# Redesigning a Minibinder Against an ASCH Domain Protein, One Step at a Time

The target is an ASCH domain protein from Bacillota, and the binder is a 75-residue minibinder.

Target sequence: MEDLKSWLEQAGEPVEETCFVPGEAPQFPYIVFLDTVERVGGDTKNMAKQHSVAVERYSDGPEDNLQLEALFDKQAIKYTKDRQWLSNEECFLTIYNFEIFEREVL

Starting binder sequence: LPREARELAEEAAREARRLNARRLEGRRRTPDGVLYAAYMRREDGRFLFNIREYEYDPRSREYRYIRRYPVAREQ

Computed backbone of the complex, before any changes:
């Protein structure tokens, strides 16, 4: 499976897992992602990892990053998309949520 | 940094040391309807936290993302 950070960086904006180092966040727009992993399956030979991914784009305007959405579409990923204004952060937040599965050989 | 968020980060750091974990997450709800969620990764001998504050909105029946607190702590 491709590294999520490197994959998302193909959208052409800075990307970091979880957070940028405090005090070193880039100018808008940028992307932060959360990757929550859970093992699923009933026996040792059929184990899989479920990745619940939240991709968060922070921007000072309401525009979409179409290259980012193309990454999801190219992989036929079923995602939800939500946008909100964060008044305390003075920015737009666009959140994409999806799940991907990775087969694990034990 | 609100006290409950600080305590959550301290708890996550202790657990990460105990488990030698690269990433961890934790949650804590307050009695007044605030949810703190901490997401942690390691970098360069530090724990880096994305601590988020949410408030329950009874109109939408969802938690609303209010703000975040980026935090770094030595391992």

Every structure and every effect on binding described here was computed by a prediction model; none was measured in a laboratory.

## 1. E43S + V71G

Glu43, on strand 2 of the binder, sat near the target's Glu16, a residue of like charge. Val71, on strand 4, only grazed the target's Pro22. Serine removed the charge at 43, and glycine removed the side chain at 71.

E43S + V71G in the binder was predicted to weaken binding to the target, by a large margin, so neither substitution was kept. The model settled on no dependable pose, leaving the new contacts unknown. Losing valine's bulk may have hurt, but the pair cannot be separated here.

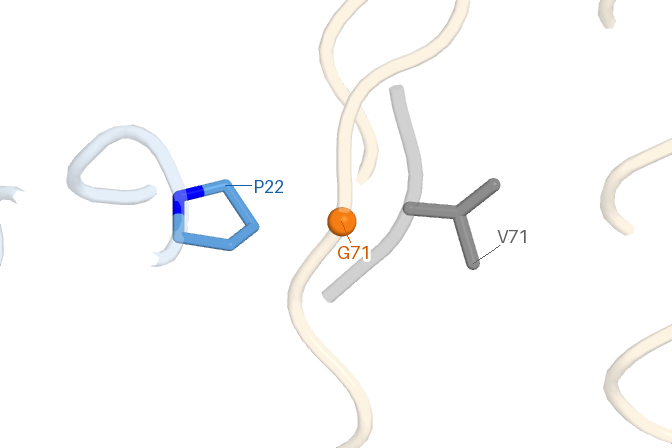
Close-up of V71G, with the old side chain in gray, the new one in orange and the target's Pro22 in blue. Only one of the repeated predictions is pictured each time, with dashes for its possible hydrogen bonds; the text counts only contacts that most of the models share.

## 2. Y65F + V71G

Tyr65, on the binder's strand 4, hydrogen-bonded to the target's Tyr58 and packed against its Leu86 and Leu93. Val71 again made only light contact with Pro22. Phenylalanine kept the ring at 65 but dropped the hydroxyl.

Here's the takeaway for Y65F + V71G: predicted binding deteriorated, and the starting design remained the working design. The predicted complex was too uncertain to show new contacts. Both substitutions removed something, a polar group at one site and bulk at the other, and this design cannot say which mattered.

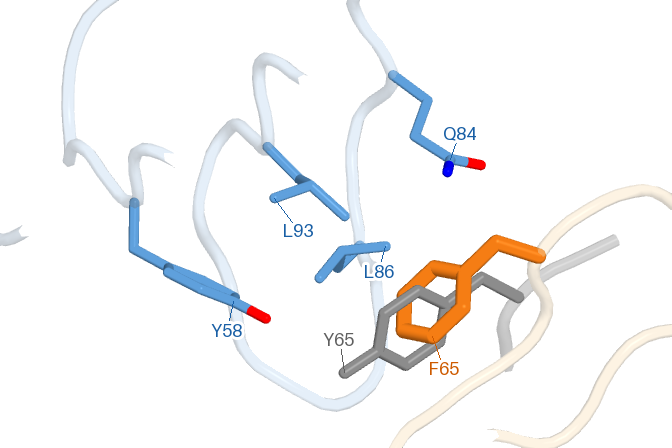
Close-up of Y65F, with the target's Tyr58, Gln84, Leu86 and Leu93.

## 3. E11R + E15L

Glu11 and Glu15 both lay on the binder's helix 1, and neither had a steady contact with the target. One became a positive arginine, the other a nonpolar leucine.

Carrying E11R + E15L, the binder was probably a weaker binder than the working design, which went forward unchanged. No reliable pose emerged. With no contacts at these positions before the change, the interface does not explain the result.

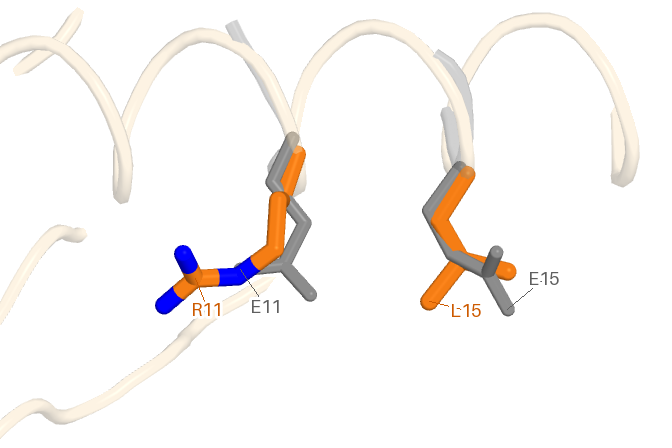
Close-up of E11R and E15L on helix 1, where no target residue is close enough to be drawn.

## 4. E25Y + R52F

Glu25, on strand 1 of the binder, hydrogen-bonded to the target's Thr36. Arg52, on strand 3, formed a salt bridge with the target's Glu56. Both charged residues were exchanged for aromatic ones.

The bottom line on E25Y + R52F was much poorer predicted binding, and both were dropped. The new arrangement could not be predicted with confidence. Phenylalanine carries no charge and cannot replace the salt bridge to Glu56, which may be part of the loss; the share due to Tyr25 is unknown.

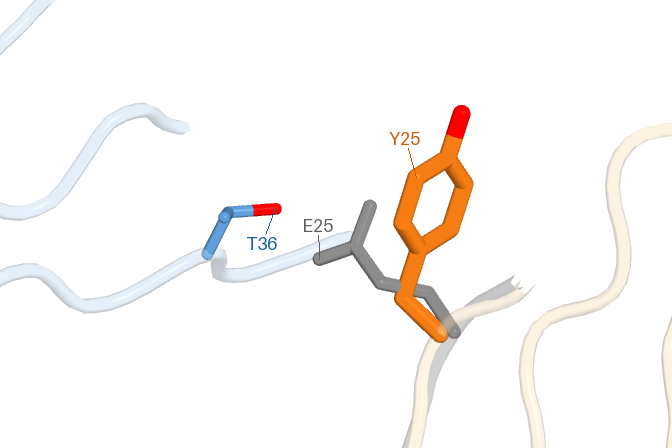
Close-up of E25Y, laid onto the earlier design's pose, with the target's Thr36.

## 5. F49R + R52K + R68M

Phe49, on the binder's strand 3, lightly touched the target's Cys19. Arg52 paired with Glu56. Arg68, on strand 4, did more: it hydrogen-bonded to the target's Tyr30, packed on Tyr58, and met Glu89 through both a salt bridge and a backbone hydrogen bond.

Next to the working design, the F49R + R52K + R68M variant was predicted to bind the target worse, so all three were set aside. The model gave no trustworthy view of the new interface. Lysine preserves the positive charge at 52, but methionine cannot form a salt bridge at 68, a possible contributor among three simultaneous changes.

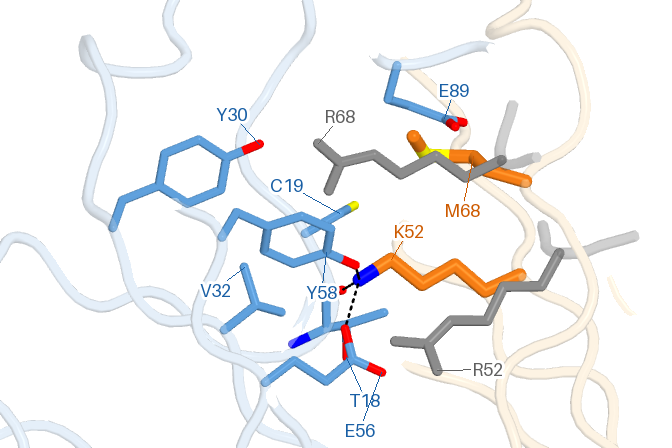
Close-up of R52K and R68M, with the target's Thr18, Cys19, Tyr30, Val32, Glu56, Tyr58 and Glu89.

## 6. A9L + R23K + E25K

Ala9, on the binder's helix 1, had no steady contact with the target. Arg23, on strand 1, packed on the target's Glu17 and formed salt bridges with Glu17 and Asp35. Nearby, Glu25 still hydrogen-bonded to Thr36.

In the A9L + R23K + E25K variant, predicted recognition of the target was better, and all three substitutions were carried forward. Lys23 kept the salt bridge to Glu17 and hydrogen-bonded to the backbone of Asp35. Lys25 merely brushed Thr36, and Leu9 remained without contact. Removing a negative charge from a side of the interface that faces Glu17 and Asp35 may have helped, although the three effects were not isolated.

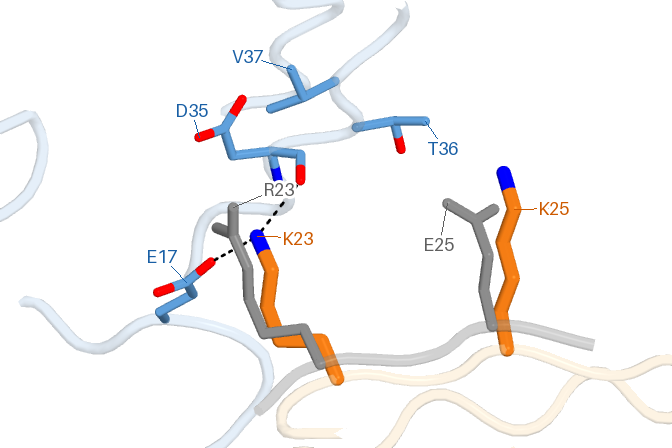
Close-up of R23K and E25K, with the target's Glu17, Asp35, Thr36 and Val37.

## 7. Y39L + R41Y

Both positions were on the binder's strand 2. Tyr39 packed on the target's Leu34. Arg41 packed on Glu16 and Thr18, formed a salt bridge with Glu16, and hydrogen-bonded to the backbones of Glu17 and Cys19.

Y39L + R41Y in the binder was predicted to weaken binding to the target greatly, and the working design stood. No clear pose was available for the new side chains. Tyrosine lacks the positive charge that paired with Glu16, a likely cost, but the effect of Y39L cannot be told apart from it.

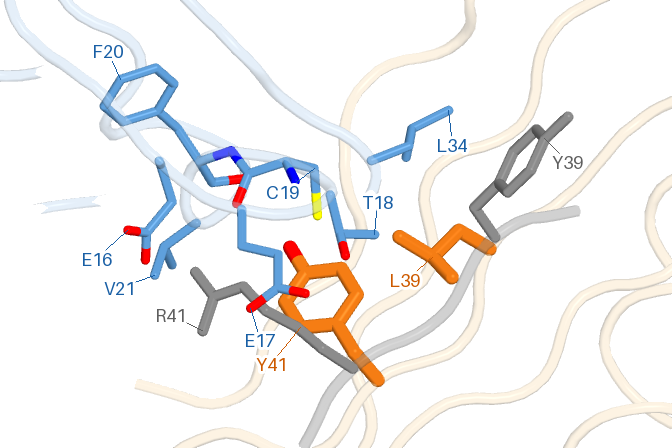
Close-up of Y39L and R41Y, laid onto the earlier design's pose, with the target's Glu16, Glu17, Thr18, Cys19, Phe20, Val21 and Leu34.

## 8. K23R + M40L + V71A

Lys23 held the target's Glu17 by a salt bridge and the backbone of Asp35 by a hydrogen bond. Met40, on the binder's strand 2, grazed Thr18, and Val71 grazed Pro22. K23R restored the starting residue at that position.

Here's the takeaway for K23R + M40L + V71A: predicted binding deteriorated sharply, and Lys23, Met40 and Val71 were retained. The model could not place the variant confidently. Arginine and lysine are both positive, so charge alone does not account for the drop, and the three changes remain entangled.

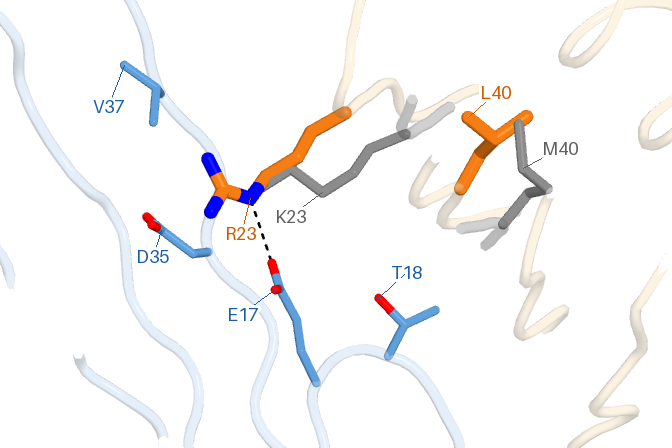
Close-up of K23R and M40L, with the target's Glu17, Thr18, Asp35 and Val37.

## 9. R68A + A72K

Arg68 still bonded to the target's Tyr30 and Glu89 and packed on Tyr58. Ala72, farther along the binder's strand 4, packed on Pro22. Alanine removed the long charged side chain at 68, while lysine introduced one at 72.

Carrying R68A + A72K, the binder was probably a much weaker binder than the working design, so neither change was adopted. Its new contacts could not be resolved. A charged lysine may suit the nonpolar surface of Pro22 poorly, but the loss of Arg68's contacts is mixed into the same result.

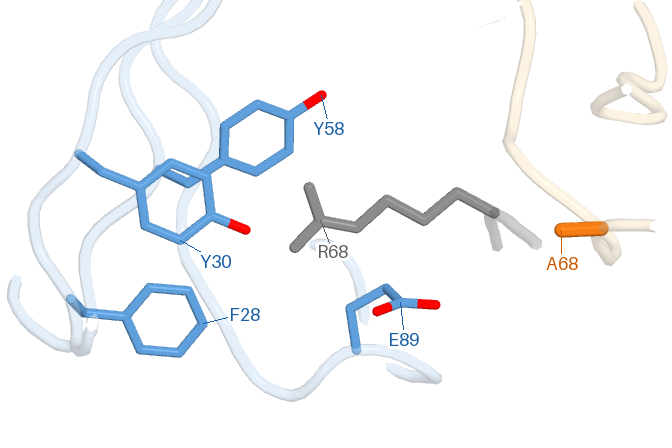
Close-up of R68A, laid onto the earlier design's pose, with the target's Phe28, Tyr30, Tyr58 and Glu89.

## 10. E43D + R68A

Glu43 still faced the like charge of the target's Glu16, and Arg68 kept its contacts with Tyr30, Tyr58 and Glu89. Aspartate retained the negative charge at 43; alanine again shortened 68.

The bottom line on E43D + R68A was predicted binding essentially unaffected, and the working design was left as it was. Asp43 lightly touched Val21, and Ala68 only skimmed Glu89. Elsewhere, Lys23 gained a salt bridge with Asp35, Pro70 shifted its packing from Pro22 to Cys19, and Ile66 lost its backbone hydrogen bond to Asn88. The gains may have offset the losses.

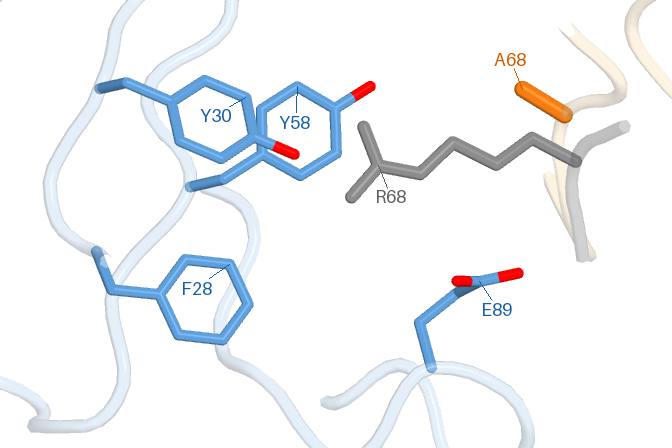
Close-up of R68A, with the target's Phe28, Tyr30, Tyr58 and Glu89.

## 11. R41Y + R67K

Arg41 made its salt bridge to the target's Glu16, along with packing and hydrogen bonds around Glu17, Thr18 and Cys19. Arg67, on the binder's strand 4, packed on Asn88.

Next to the working design, the R41Y + R67K variant was predicted to bind the target far worse, and both arginines stayed. The altered interface remained unresolved. Loss of the positive charge facing Glu16 is again a plausible factor, though R67K could also have contributed.

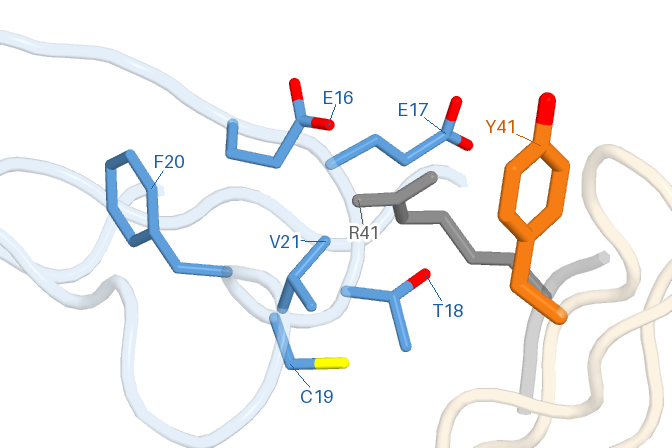
Close-up of R41Y, laid onto the earlier design's pose, with the target's Glu16, Glu17, Thr18, Cys19, Phe20 and Val21.

## 12. Y65F

This design changed Tyr65 alone. Its side chain hydrogen-bonded to the target's Tyr58 and packed on Leu86 and Leu93.

In the Y65F variant, predicted recognition of the target was much poorer, so tyrosine was kept. No firm pose showed what replaced the old contacts. Phenylalanine cannot make the side-chain hydrogen bond to Tyr58, which may have mattered in this version of the binder, but that alone does not clearly explain so large a drop.

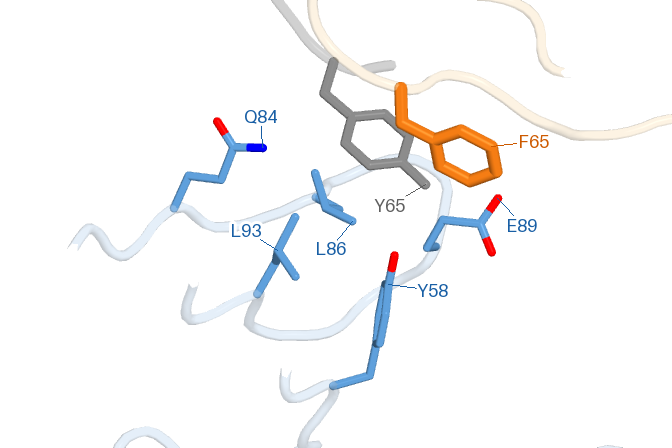
Close-up of Y65F, laid onto the earlier design's pose, with the target's Tyr58, Gln84, Leu86, Glu89 and Leu93.

## 13. V71G

This design changed Val71 alone, a residue with only slight contact to the target's Pro22.

V71G in the binder was predicted to weaken binding to the target by a large margin, and valine was kept. Gly71 lightly touched Cys19 and Pro22. Lys23 gained a salt bridge with Asp35 and Lys25 packed on Thr36, but Arg41 lost its packing on Glu16 and its bond to the Cys19 backbone, and Tyr65 lost its bond to Tyr58. Glycine's small size and flexibility may have disturbed the strand.

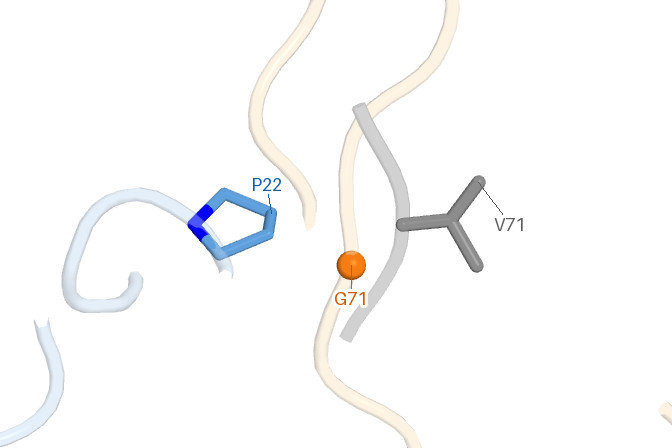
Close-up of V71G, with the target's Pro22.

## 14. A38V + E43M

Ala38, on the binder's strand 2, had no steady target contact. Glu43, on the same strand, remained close to the like-charged Glu16.

Here's the takeaway for A38V + E43M: predicted binding improved, and both became part of the working design. Met43 packed on the target's Val21, while Val38 made no steady contact. Lys23 gained a salt bridge with Asp35 and Pro70 packed on Cys19, despite the loss of two Arg41 contacts and Arg68's backbone bond to Glu89. Methionine's nonpolar side chain plausibly suits Val21 and avoids the repulsion from Glu16, but A38V was not tested separately.

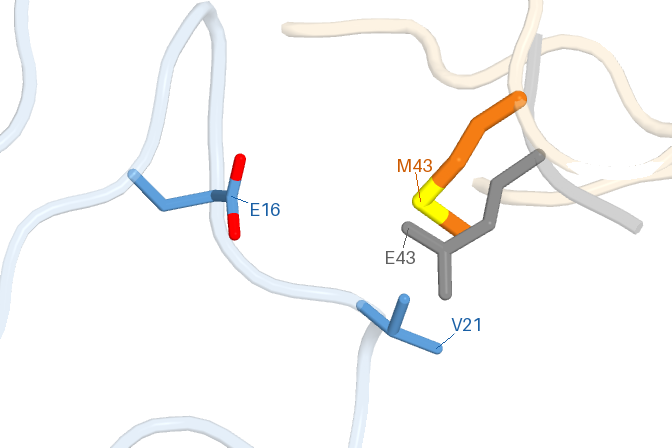
Close-up of E43M, with the target's Glu16 and Val21.

## 15. Y65F

The substitution at 65 was now made in a binder carrying Val38 and Met43. Tyr65 hydrogen-bonded to the target's Tyr58, packed on Leu86 and Leu93, and used its backbone to bond with Gln84.

Carrying Y65F, the binder was probably a stronger binder than the working design, so Phe65 was carried forward. It kept the packing and the backbone bond but lost the link to Tyr58. The contacts do not explain why the same change fared so differently in the earlier background.

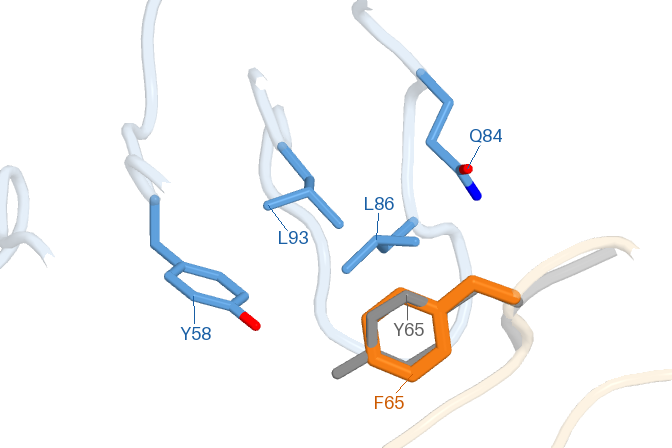
Close-up of Y65F, with the target's Tyr58, Gln84, Leu86 and Leu93.

## 16. K25Q + F65L

Lys25 barely reached the target's Thr36. Phe65 packed on Leu86 and Leu93, with its backbone bonded to Gln84.

The bottom line on K25Q + F65L was improved predicted binding, and both were accepted. Gln25 hydrogen-bonded to Thr36, and Leu65 preserved all of Phe65's listed contacts. Arg64 newly packed on Gln84, while Glu62 came near the like-charged Asp82. Glutamine's neutral, polar side chain may suit Thr36 better than lysine, though F65L shares the credit.

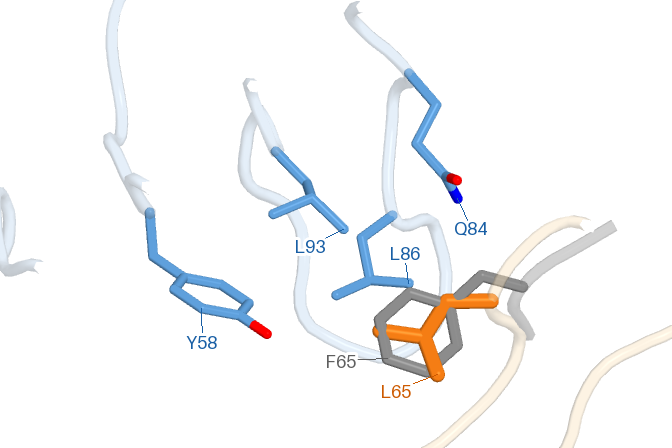
Close-up of F65L, with the target's Tyr58, Gln84, Leu86 and Leu93.

The best design overall was this last one. It differs from the start by A9L, R23K, E25Q, A38V, E43M and Y65L, and its predicted binding is far better.

Final binder sequence: LPREARELLEEAAREARRLNARKLQGRRRTPDGVLYAVYMRRMDGRFLFNIREYEYDPRSREYRLIRRYPVAREQ

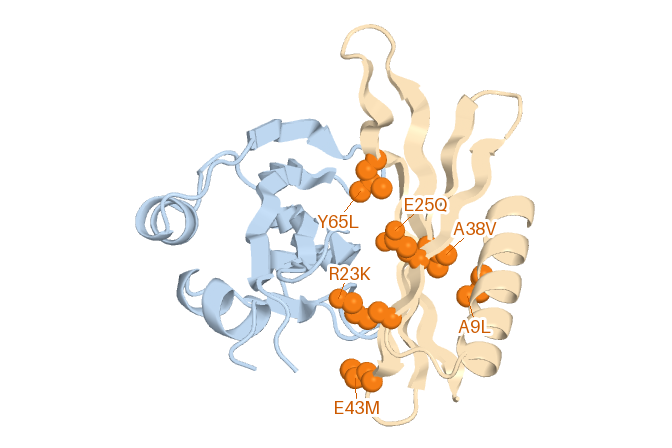
The whole final complex, with the target in pale blue, the binder in pale orange and the side chains that differ from the start as orange spheres.

## What this target wants from a binder

The predictions favor positive side chains opposite the target's acidic residues. In the final model, Lys23 meets Glu17 and Asp35, Arg41 meets Glu16, Arg52 meets Glu56, Arg64 meets Asp82 and Arg68 meets Glu89. Replacing Arg41 with tyrosine fared badly in two different pairs. Changes to Arg52 also did poorly, but always in company. Arg68 looks useful on contacts alone, yet losing its side chain was tolerated alongside E43D, so its importance is unsettled.

Position 25 appears to favor a neutral, polar side chain that can bond with Thr36. Position 43 appears to favor a nonpolar one that packs on Val21, rather than a negative charge near Glu16. Position 65 needs to cover Leu86 and Leu93; leucine serves in the final design, but the opposite outcomes for Y65F show that the surrounding sequence matters.

Avoid glycine at 71: it was predicted to be harmful even alone, despite valine's slight contact. Be cautious, too, about placing a charge at 72 beside Pro22, or altering helix 1 merely because it lies away from the target. Those last warnings rest on combined substitutions, and testing each change singly would make them firmer.